Biochemist: The target is a TerB family tellurite resistance protein from Chitinophagaceae, possibly just one domain: MEQTLHNLLNPDQKAAILTVLKWVGLWVAMDVCDGAELGSNSAALLNRTASFLKFDPSSRLLKIYEQEDAEELLFDTLNTIPDVVKPWFVVESYLMLSSEGTITERAMNIALSYFEKFGITQANYLEIVQAAYIATGDS

The starting design is a 93-residue minibinder: MSRRRRSFRKITEEEARDKFKEFLKNFGNSPSVDIARRLFEKYLQKLDEIKSNTQQTLWLVYIIAFAAFAKDNPDEYDEEDFEELLEEILEAD

How does it sit?

Structural biologist: Every structure and outcome here is a model's prediction, with no binding measured. Binder helix 3 lies against target W88, V91, L95 and I128 to A135. Helix 1 runs beside target I134, helix 4 covers target L5 and F52, and the N-terminal loop reaches target S98.

Biochemist: What happens to binding with R6Q+K71A?

Structural biologist: It likely drops sharply. In the parent sequence, loop residue R6 hydrogen-bonds to target S98, and K71 in helix 3 forms a salt bridge with target E127. With both charges gone, the binder cannot be placed reliably, and either edit could be responsible.

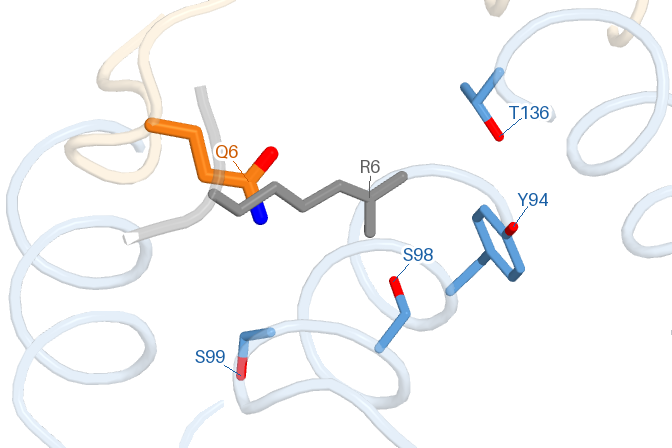
R6Q, overlaid on the earlier pose, near target S98 and S99, with the old side chain gray, the new orange and target residues blue. Throughout, dashed lines are the polar contacts of just the one model drawn; the description keeps to bonds found in a majority of the models.

Biochemist: Does binding get better or worse with R4F+V61M?

Structural biologist: Better, most likely, so this becomes the parent sequence. R4 had no stable partner, whereas F4 lies against target L45 and R48. In helix 3, methionine keeps valine's contacts with target V91, A132 and A135 and adds Y94, L95 and T136. Both edits plausibly bury more nonpolar surface.

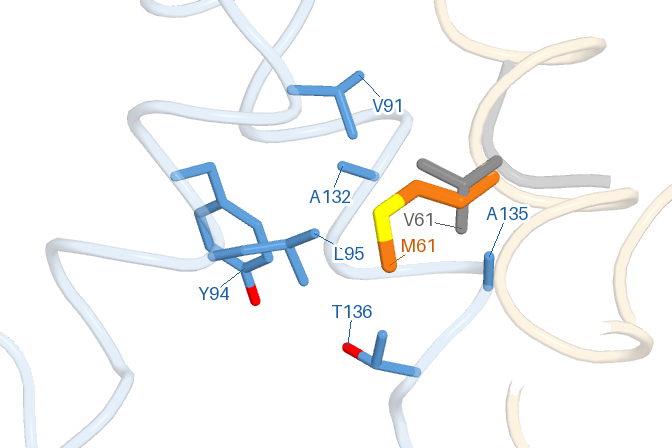
V61M among target V91, Y94, L95, A132, A135 and T136.

Biochemist: Would R6H+K19S+E22G mature affinity?

Structural biologist: No, predicted affinity erodes badly. H6 loses the hydrogen bond to target S98. In helix 1, short S19 still bonds to the target backbone at I134 but no longer at A135, and G22 gives up glutamate's contact with I134. Glycine may also loosen the helix.

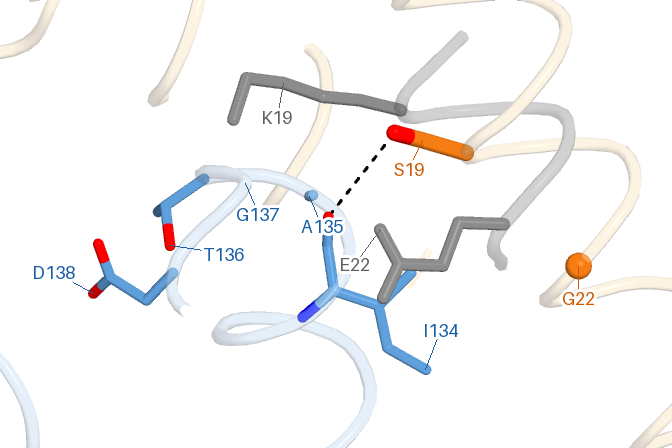
K19S+E22G beside target I134 to D138.

Biochemist: Weaker or stronger with R5F+K19N+F82E?

Structural biologist: Predicted weaker. F5 gains target L45, R48 and L95, but neighbouring R6 loses its bond to S98. N19 keeps only one of lysine's backbone partners, target A135. In helix 4, E82 puts a charge where phenylalanine met target V84. Those losses may outweigh the gain.

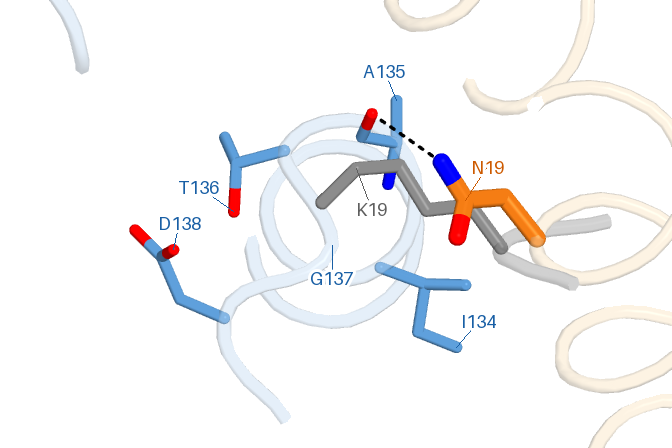
K19N beside target I134 to D138.

Biochemist: What does N26I+A68Y+D81H do to binding?

Structural biologist: It likely falls steeply, and no dependable complex emerges. N26 only grazed target Q130 and I134, while D81 touched target Q3. A68 sat against target E127 and I128, where tyrosine may be too bulky, though no edit is isolated.

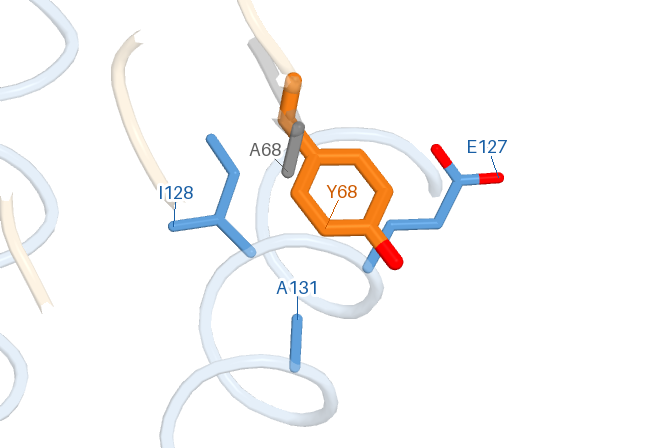
A68Y by target E127, I128 and A131.

Biochemist: Better or worse with R5S+M61A+D81K+L85F?

Structural biologist: Most likely neither, so the parent sequence stays. A61 withdraws from methionine's hydrophobic patch, while F85 in helix 4 adds target V85 and W88 to leucine's L5 and V84. S5 and K81 make only glancing contacts. Gain and loss may cancel.

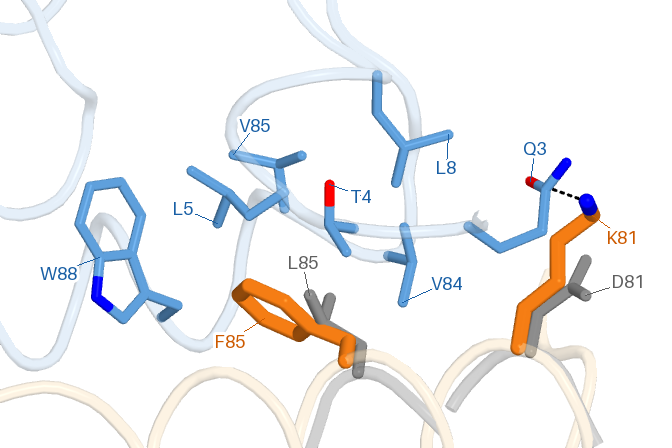
L85F+D81K near target Q3, L5, V84, V85 and W88.

Biochemist: Is R5F+K19R+A68V+D81I affinity-maturing?

Structural biologist: Yes, by prediction, and all four carry forward. F5 nestles against target N41, L45, L95 and S99. R19 hydrogen-bonds to the target backbone at A135 and T136, where a long, positive side chain may suit the helix end. V68 keeps alanine's partners, I81 adds target V84, and R6 trades target S98 for a salt bridge with D138. The credit cannot be divided.

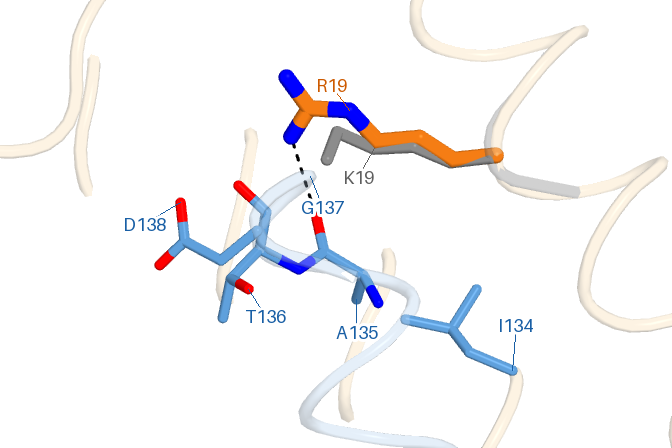
K19R beside target A135, T136 and G137.

Biochemist: Weaker or stronger with M61Y+D72H+L85V?

Structural biologist: Weaker, in the model. Y61 keeps target A132 but loses V91, L95 and A135, perhaps because a rigid ring fits less well than methionine. V85 exchanges target T4 and L8 for V84. H72 in helix 3 replaces a like-charge pairing with target E127 by a hydrogen bond, but loses the bond to N124.

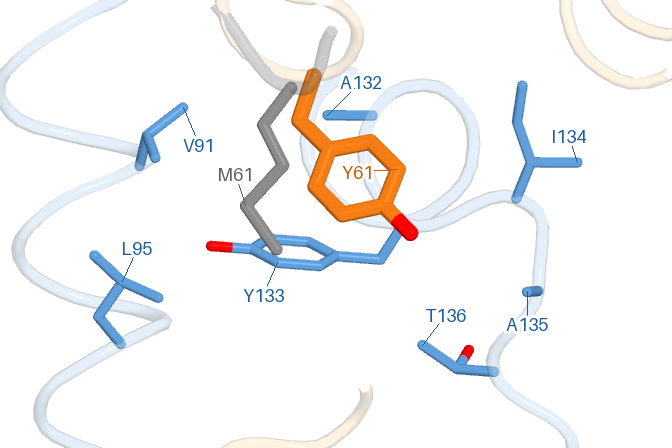
M61Y near target V91, L95, A132 and A135.

Biochemist: What happens with F5H+A65I+L85A+E88Q?

Structural biologist: Binding likely goes far down. H5 loses phenylalanine's contacts, A85 retains only target L5, and Q88 in helix 4 drops glutamate's hydrogen bond to the L5 backbone. I65 in helix 3 fills space by target P87, V91, I128 and A132, apparently without compensating.

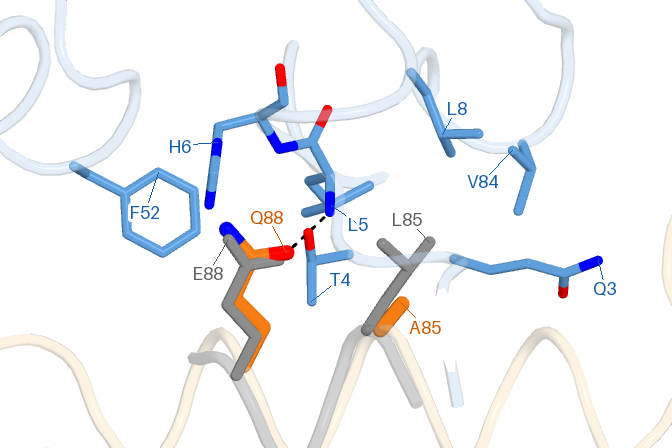
E88Q+L85A near target T4, L5, L8 and F52.

Biochemist: Can you tell me whether binding gets worse or better with the F5V+L58I+L85S+A92Y variant?

Structural biologist: Probably neither, so the parent sequence is unchanged. V5 holds only target N41, and S85 just brushes the target. I58 still meets target L95, and Y92 still meets F52. Binder I89 picks up target L5, while E88 loses its backbone bond there. The contacts don't explain why these losses are tolerated.

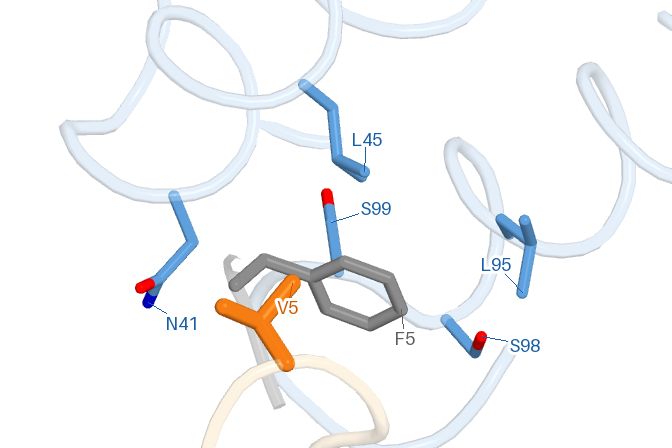
F5V near target N41, L45 and L95.

Biochemist: Would F5Y+E22A+F23W+A65G count as maturing affinity?

Structural biologist: No, a large loss is expected. Y5 hydrogen-bonds to target S98 but leaves the hydrophobic L45 and L95. A22 loses target I134, although W23 in helix 1 gains A131. G65 could destabilize helix 3.

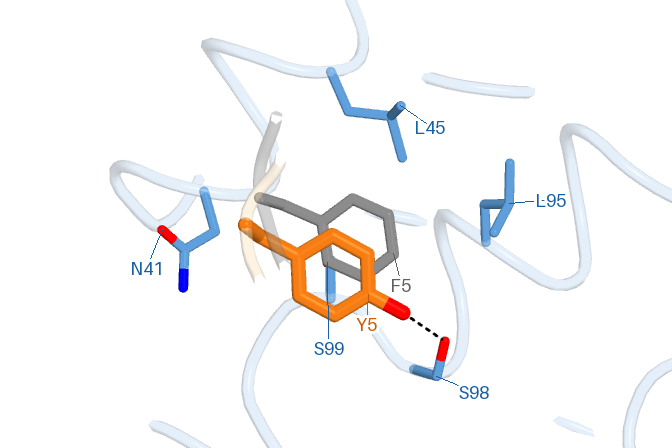
F5Y near target N41, S98 and S99.

Biochemist: Weaker or stronger with F27L+T57Y?

Structural biologist: Modelled as weaker. F27 in helix 1 spanned target E127, Q130 and A131, and leucine seems too short to hold them. Y57 in helix 3 merely skims target T136, and R6 loses its salt bridge to target D138.

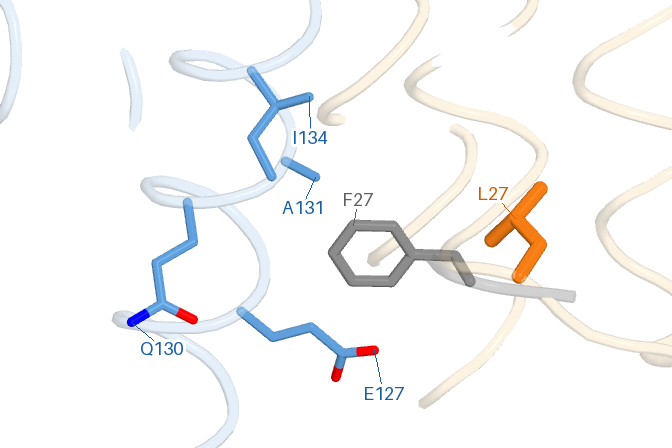
F27L facing target E127, Q130 and A131.

Biochemist: Where does binding go with R3F+Y62L+I64L?

Structural biologist: Likely up, giving a new parent sequence. F3 rests against target R48, where arginine had no steady partner and might have been repelled. In helix 3, L62 keeps target W88 and V91 despite losing tyrosine's hydrogen bond to E92, and L64 adds target A135 to A131. Binder N26 also gains a bond to target Q130.

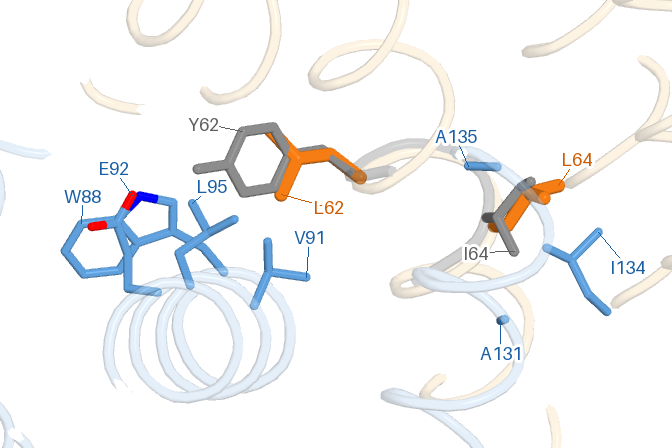
Y62L+I64L by target W88, V91, A131 and A135.

Biochemist: Better or worse with F5N+L60D+E84L+D93E?

Structural biologist: Much worse, most likely, with no trustworthy placement. The edits remove F5's ring from target L45, put a charge where L60 met target A135, and eliminate E84's hydrogen bond to target T4. D93 was peripheral. Burying aspartate could be costly, but that is an inference.

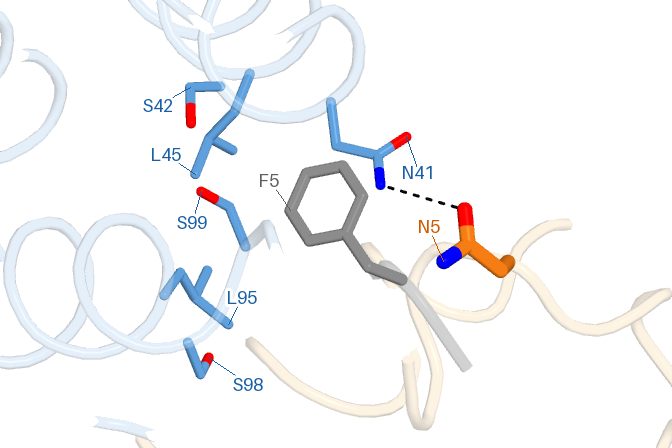
F5N near target N41, L45 and S99.

Biochemist: Does L64I+E84A mature affinity?

Structural biologist: No, computed affinity declines. I64 keeps target A131 but loses A135, suggesting leucine's shape fits better. A84 cannot hydrogen-bond to target T4, and binder N26 and F27 both let go of target Q130.

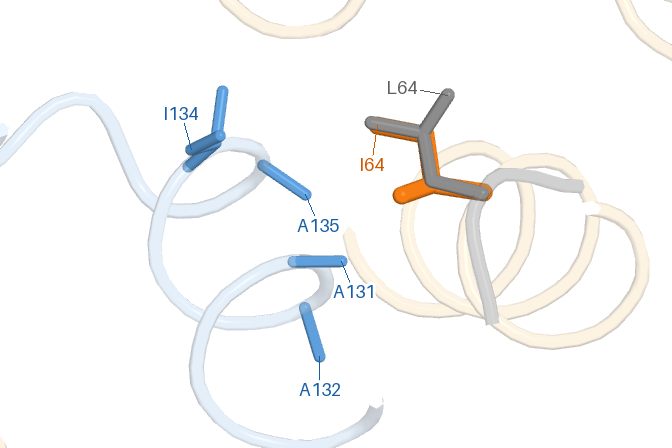
L64I by target A131 and A135.

Biochemist: Weaker or stronger with R19N+E88Q+I89P?

Structural biologist: Far weaker, the model predicts. N19 bonds to the target backbone at I134 instead of A135 and T136. Q88 loses glutamate's backbone bonds to target T4 and L5. P89 gives up target W88 and probably distorts helix 4.

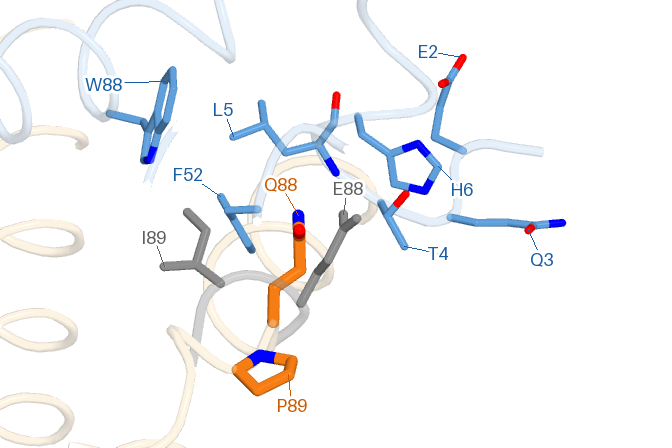
E88Q+I89P near target T4, L5, F52 and W88.

Biochemist: Which design comes out best overall?

Structural biologist: The one carrying R3F+R4F+R5F+K19R+V61M+Y62L+I64L+A68V+D81I, which has a confidently modelled interface and is predicted to bind far better than the start: MSFFFRSFRKITEEEARDRFKEFLKNFGNSPSVDIARRLFEKYLQKLDEIKSNTQQTLWLMLILAFAVFAKDNPDEYDEEIFEELLEEILEAD

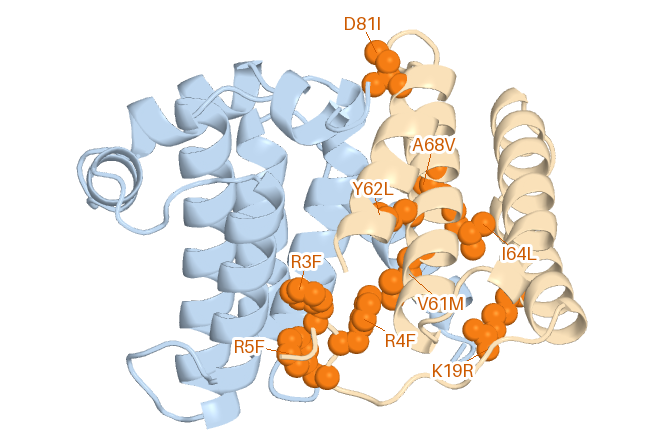
The final complex, target pale blue and binder pale orange, with side chains changed from the start as orange spheres.

Biochemist: So what does this target want from a binder?

Structural biologist: The predictions favor a hydrophobic centre with polar anchors, though edits always came in groups, so single preferences are inferred. Binder L60, M61, L62, L64, V68 and F69 cover the target from P87 to L95 and from I128 to A135. Phenylalanines at binder positions 3 to 5 meet target R48, L95 and L45, and F27 meets A131. Alanine at 61 and valine at 5 each appeared in a variant that held level, so there is some latitude.

Around that centre, the predictions favor binder R19 against the target backbone at A135 and T136, R6 by target D138, K71 by target E127, E22 against target I134, and E84 and E88 at the target's N-terminus. They argue against shortening these anchors or removing their charges, against charge at binder position 60, tyrosine at 61 or 68, and glycine or proline within the helices.